# Substitutions in a minibinder against a bacterial MepB family protein

The target was a MepB family protein from bacteria.

Target sequence: MIAIPNFLYKTNELVFNKLGLEIKSISLEKESADYNPCQLLLNEKKALFRTAKITPTKTGQFVTLWKRIPKGPIAPFAIEDNFDLVIINTETENHFGQFVFPKSILIEKGIFSTALKEGKRAIRVYPPWDKTTSKQAQQTQQWQLKYFMVIPFEKDVASQLYF

Starting minibinder: MDRFDRLFAEATGEGSSYSERTKRRARRRLRPVYDGMVARRLDAAGFAAALMRLIENQDEDVDDDEVQLMAKYPGVVEDAAAAAEAAAQ

Structure prediction before any mutation:
Amino acid sequence: MIAIPNFLYKTNELVFNKLGLEIKSISLEKESADYNPCQLLLNEKKALFRTAKITPTKTGQFVTLWKRIPKGPIAPFAIEDNFDLVIINTETENHFGQFVFPKSILIEKGIFSTALKEGKRAIRVYPPWDKTTSKQAQQTQQWQLKYFMVIPFEKDVASQLYF
Amino acid sequence: MDRFDRLFAEATGEGSSYSERTKRRARRRLRPVYDGMVARRLDAAGFAAALMRLIENQDEDVDDDEVQLMAKYPGVVEDAAAAAEAAAQ
């Protein structure tokens, strides 16, 4: 039995166990600890995990999404990095949910690097309870919500995101 | 070119797509944090924490490119903080 970090207990109980996803391994990342950065093997799926952070002066929730090049700078994740999903938990006093982004949408949206364009080191996510007002934020929220589920979840929604 | 400017140029290096407006805005926000690091002799952890708070303290007029440029800086400035602390001893 592997040791599960405290920040994953709720997600393991309320999401992974209910979907039949077993955490086979956990690798904690050293930097940006406020965002609970780790890599998970969920059955055969490799996932990056983060918890997004509410920032009081801007709509949406901030999350770092970078890797450390050994003895070098921080960099975006890239198409060649071997991950299937990026899981970003969002929580307020009254709300809990998560985004489950397949790598393909993150490449399409320029978040993961390709040979043609450098990706992003941090993003802002907009769960349904964050009211967006700028056109850019509204457009971002619109595509992101296709990959969002509230917790507790509808099984059909969760199955489409994870399977 | 002073030390801050060299490190900032490294973060905005060859082939970057950042506009001059984005670079000016990021420089304006990063410089006080860097100068405070030097003046207060913050260790690497203290400087990284101050810089992360800067990146997190966004208002609605901070655009995505500015965030990305500031997000590059923690590692580069961490190395500079260590070097600056060593030079001050």

All structures and binding effects described here were computed rather than measured.

## Round 1: E to D at position 56

The first substitution shortened E56, in helix 3 of the binder, to aspartate. The glutamate formed a salt bridge with target K53, hydrogen-bonded to target Y35 and lay against target K53 and F62, with the target's acidic D34 close by.

Relative to the incumbent, here the starting design, the substitution made a far poorer predicted binder, and it was dropped. The variant had no reliable pose. A carboxylate one methylene shorter may have struggled to reach the target's K53 while still being repelled by its D34.

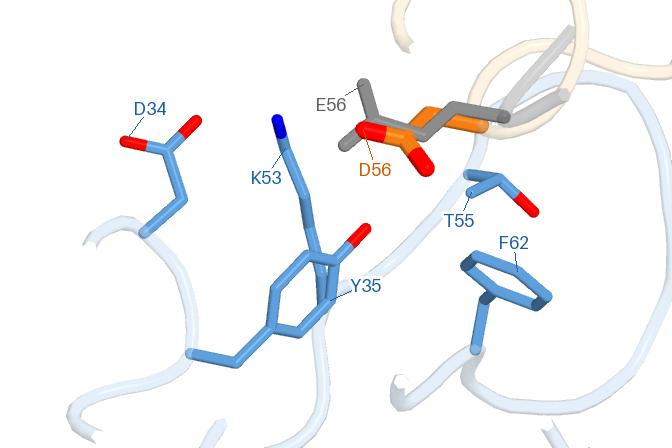
E to D at position 56, overlaid on the earlier pose, with the old side chain gray, the new one orange and target D34, Y35, K53, T55 and F62 blue. Here and below, any dashes link polar atoms that lie close in one sampled model; the text counts only contacts that most of the models share.

## Round 2: E to Y at position 56

Tyrosine next replaced the same glutamate, putting an aromatic ring where an acid had engaged target Y35, K53 and F62.

The modelled interaction lost a great deal of strength against the incumbent, which stayed. Again the binder could not be placed with confidence. Aromatic neighbours were apparently not enough to accommodate a bulky, rigid ring, which also had no charge to offer target K53.

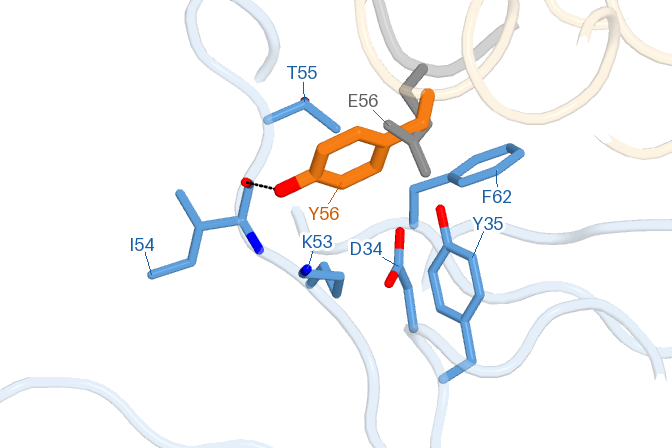
E to Y at position 56, with target D34, Y35, K53, I54, T55 and F62.

## Round 3: D to E at position 59

Binder D59, in the loop between helices 3 and 4, was lengthened to glutamate. The aspartate only grazed target T57 and K58.

In this variant, the predicted association was about as strong as in the incumbent, and the substitution was not kept. Glutamate brushed the same residues just as lightly, so the extra reach seemed to find nothing useful.

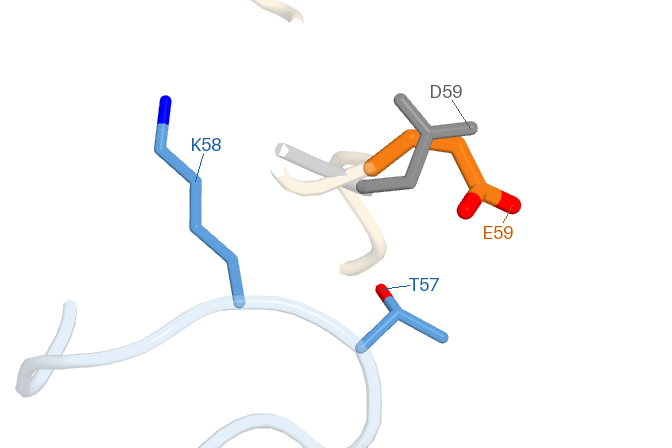
D to E at position 59, beside target T57 and K58.

## Round 4: D to L at position 64

Leucine replaced D64 in binder helix 4. The aspartate had rested against target K120 and formed a salt bridge with it.

In silico, the substitution lowered affinity sharply, and the incumbent stood. No trustworthy pose emerged. Leucine is branched like aspartate but cannot pair with a lysine's charge, so the missing salt bridge was a plausible cause.

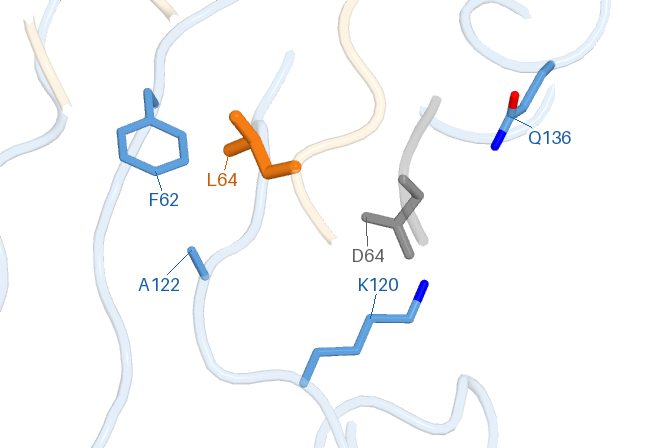
D to L at position 64, overlaid on the earlier pose, with target F62, K120, A122 and Q136.

## Round 5: D to V at position 79

Farther along binder helix 4, D79 had no consistent contact with the target.

Valine was tried there, and predicted binding rose, making this variant the incumbent. V79 settled against target P73, and binder K72 no longer sat close to the like charge of target R121. A small hydrophobic side chain suits the nonpolar ring of a proline better than a carboxylate does, although the eased repulsion could also have contributed.

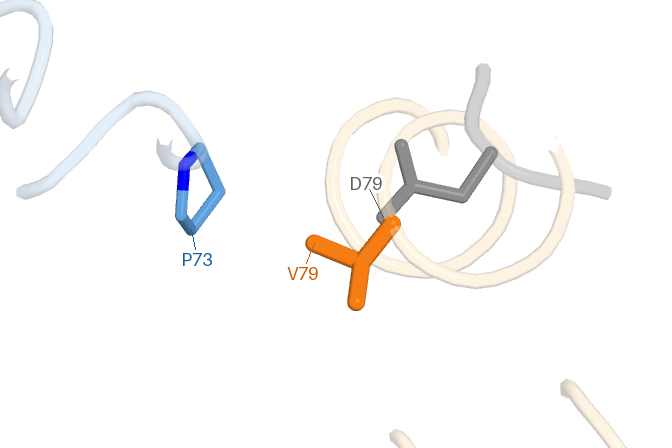
D to V at position 79, with the old binder overlaid on the new pose beside target P73.

## Round 6: S to V at position 16

Binder S16, a loop residue without a regular partner on the target, became valine.

Applied to the incumbent, the substitution was roughly neutral for computed binding and was not retained. V16 leaned on target E118 and binder E56 picked up packing against target Y35, while binder V79 lost its contact with target P73. These changes may have cancelled out, or each may have been worth little.

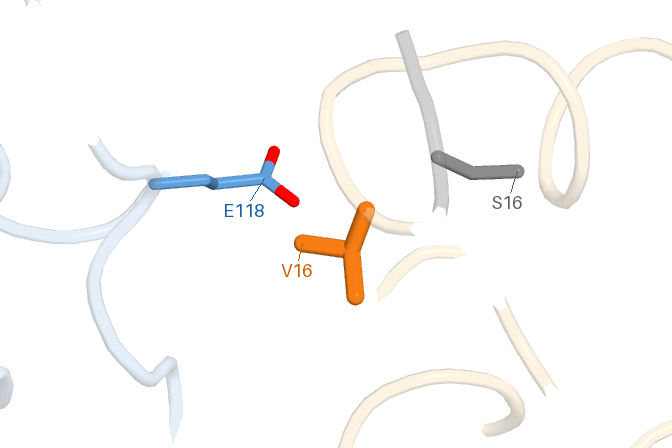
S to V at position 16, near target E118.

## Round 7: A to F at position 48 and A to L at position 71

Two binder alanines were enlarged together, A48 in helix 3 to phenylalanine and A71 in helix 4 to leucine. A48 had made no lasting contact, whereas A71 lay against target R121.

Relative to the incumbent, the pair made a far better predicted binder, and both substitutions were carried forward. F48 packed against target W66 and I74, and L71 reached that same isoleucine while staying on target R121. Binder N57 gained a backbone hydrogen bond to target T57, though binder M52 and V79 came away from target T64 and P73, respectively.

The larger side chains probably covered a hydrophobic patch on the target's strands that the alanines were too small to bury. Neither substitution was tested alone, so the credit belonged to the pair.

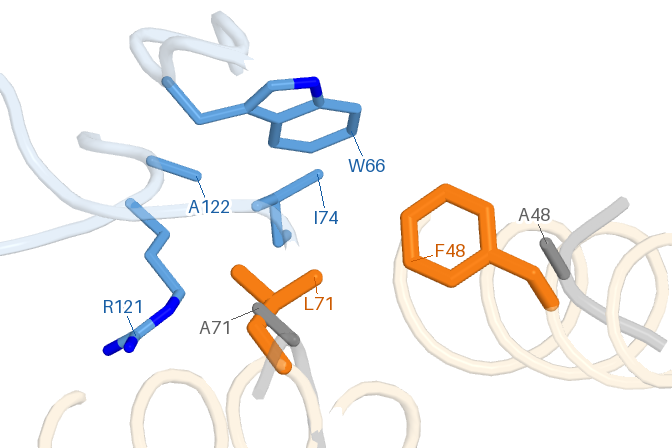
A to F at position 48 and A to L at position 71, with target W66, I74, R121 and A122.

## Round 8: D to Y at position 64 and L to Q at position 71

Tyrosine replaced binder D64, the salt-bridge partner of target K120. Glutamine simultaneously replaced binder L71, which had touched target I74 and R121.

The computed interaction lost much of its strength against the incumbent, and the variant was discarded. It gave no dependable pose. Losing the acid at 64 could have sufficed, as round 4 suggested, but a polar amide beside target I74 might also have been costly. The effects could not be separated.

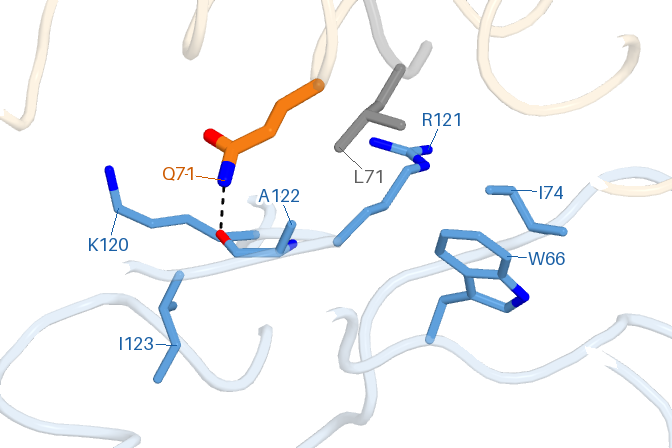
L to Q at position 71, with target W66, I74, K120, R121, A122 and I123.

## Round 9: Y to F at position 18

Phenylalanine removed the hydroxyl from binder Y18, a loop residue in glancing contact with target E118.

The variant was predicted to hold the target about as tightly as the incumbent did, and it was set aside. F18 made no persistent contact, and binder L71 slipped off target I74. The hydroxyl appeared to contribute little.

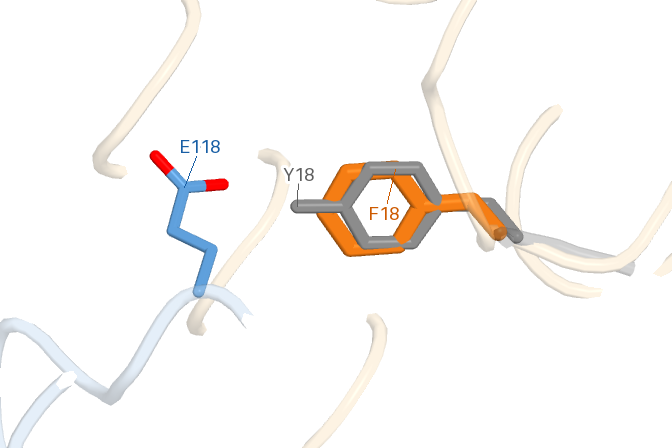
Y to F at position 18, with target E118.

## Round 10: E to K at position 56

Lysine reversed the charge at binder position 56, where glutamate had engaged target K53, Y35 and F62 while sitting near target D34.

In silico, the reversal lowered affinity, so E56 stayed. K56 formed a salt bridge with target D34 and lay against target Y35, but the hydrogen bond to that tyrosine and the contacts with target K53 and F62 were gone. The new ion pair apparently did not repay those losses.

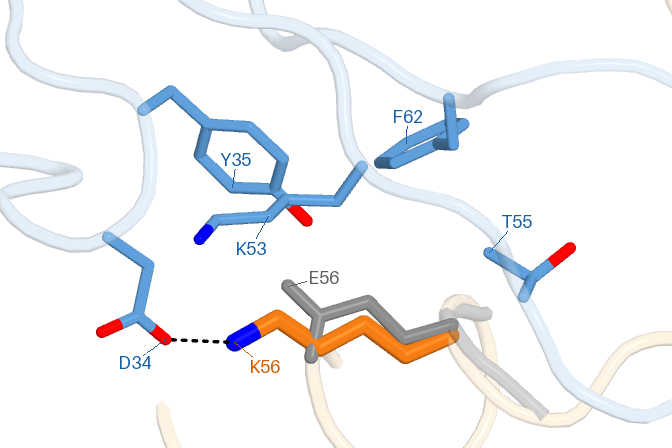
E to K at position 56, among target D34, Y35, K53, T55 and F62.

## Round 11: E to S at position 60

In the binder loop after helix 3, E60 ran along target K58 and hydrogen-bonded to both the backbone and the side chain of target T59.

Serine was tried in its place; modelled binding dropped, and the incumbent remained. S60 only skimmed target T57 and K58. Binder N57 also lost its backbone hydrogen bond to target T57, and binder Q58 its hydrogen bond to target K58. Serine was probably too short to reach target T59, and the neighbouring residues may have loosened without that anchor.

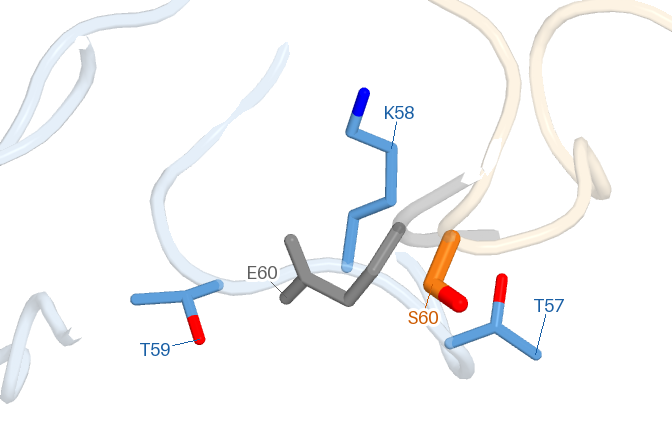
E to S at position 60, beside target T57, K58 and T59.

## Round 12: R to K at position 25 and D to S at position 59

Binder R25 in helix 2 became lysine, and binder D59 became serine. The arginine had no stable target contact, and the aspartate lay at the fringe of target T57 and K58.

Applied to the incumbent, the pair left predicted binding essentially unchanged and was not adopted. K25 likewise found no partner, and S59 kept the same marginal contacts. Together with round 3, this suggested that the side chain at 59 mattered much less than its neighbour at 60.

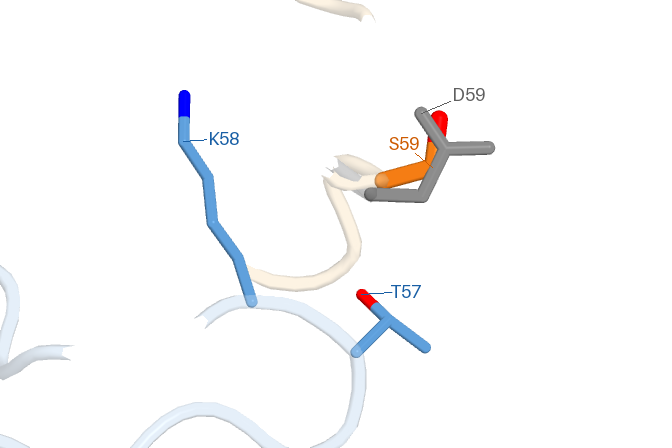
D to S at position 59, beside target T57 and K58.

## Round 13: E to N at position 56

Asparagine put a short, neutral amide in place of binder E56, the partner of target K53, Y35 and F62.

Relative to the incumbent, this made a poorer predicted binder, and it was rejected. N56 hydrogen-bonded to and packed against target Y35 but no longer engaged target K53 or F62. Binder V67 gained contact with that phenylalanine, while binder M52 left target W66, and binder N57 and Q58 lost hydrogen bonds to target T57 and K58.

Glutamate thus seemed to supply a useful combination of reach and charge. Aspartate's larger predicted loss, albeit in an earlier design, may have reflected repulsion from target D34 that the neutral amide escaped.

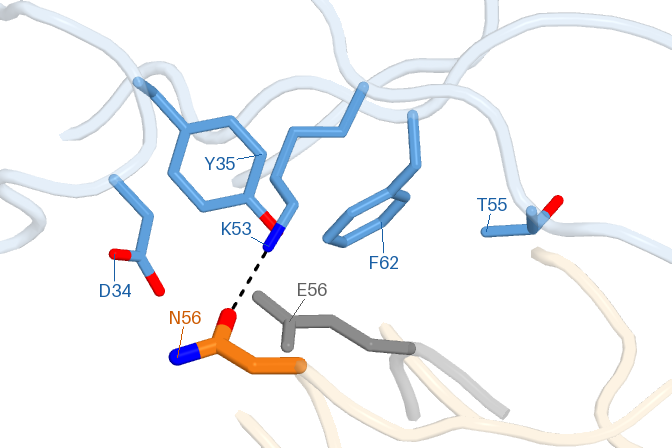
E to N at position 56, with target D34, Y35, K53, T55 and F62.

## Round 14: S to V at position 16

Valine again replaced binder S16, now in the design carrying F48 and L71. The serine still had no regular contact with the target.

The modelled association was about as strong as in the incumbent, so serine remained. V16 again rested on target E118, and binder M52 gained contact with target F62. Valine against a charged, probably exposed glutamate presumably buried little useful surface.

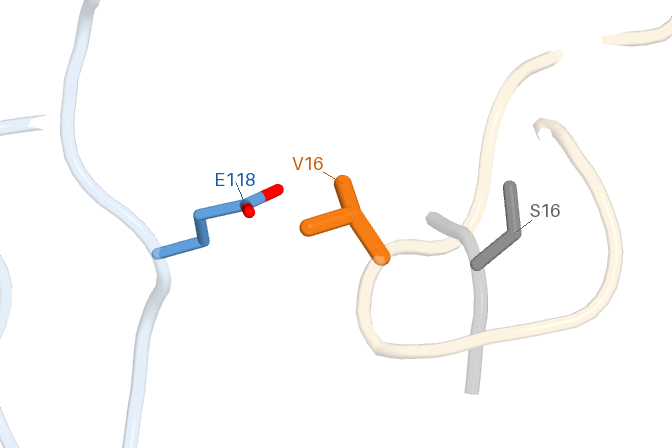
S to V at position 16, next to target E118.

## Round 15: R to E at position 40 and P to M at position 74

Binder R40 in helix 2 became glutamate, and binder P74 in helix 4 became methionine. Neither original residue had consistently touched the target.

In silico, the pair did not appreciably alter affinity, and the incumbent was kept. E40 found no partner, while M74 lay against target I74. Binder V79 returned to target P73, but binder K72 again approached the like charge of target R121. Repulsion may have offset the added packing, though the contacts did not settle this.

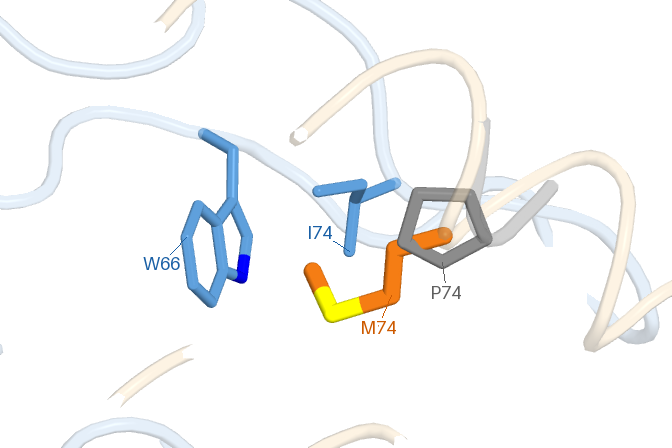
P to M at position 74, with target W66 and I74.

## The final design and what the target wants

The best design was the one from round 7, predicted to bind far better than the start and with a confidently modelled interface. It carried A to F at position 48, A to L at position 71 and D to V at position 79.

Final sequence: MDRFDRLFAEATGEGSSYSERTKRRARRRLRPVYDGMVARRLDAAGFFAALMRLIENQDEDVDDDEVQLMLKYPGVVEVAAAAAEAAAQ

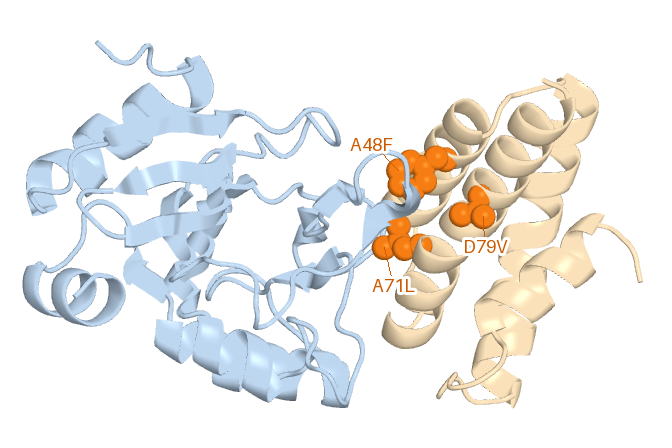
The final complex, with the target pale blue, the binder pale orange and the side chains that differ from the start shown as orange spheres.

The predictions favored large hydrophobic side chains at binder positions 48 and 71, together covering target W66, I74 and R121. Valine was preferred to aspartate at 79, although its contact with target P73 came and went and was absent from the final model. Other modelled contacts went untested by substitution, including binder M52 on target W66, binder I55 on target F62, binder Q68 on the backbone of target R121 and A122, and salt bridges from binder K72 and E78 to target E118 and R68.

The predictions also favored keeping the binder's acidic anchors: glutamate at 56 for target K53 and Y35, glutamate at 60 for target K58 and T59, and aspartate at 64 for target K120. They argued against a shorter, aromatic or positive residue at 56, serine at 60 and a hydrophobic residue at 64. The substitutions tried at binder positions 16, 18, 25, 40, 59 and 74 made little predicted difference, even when they added a contact.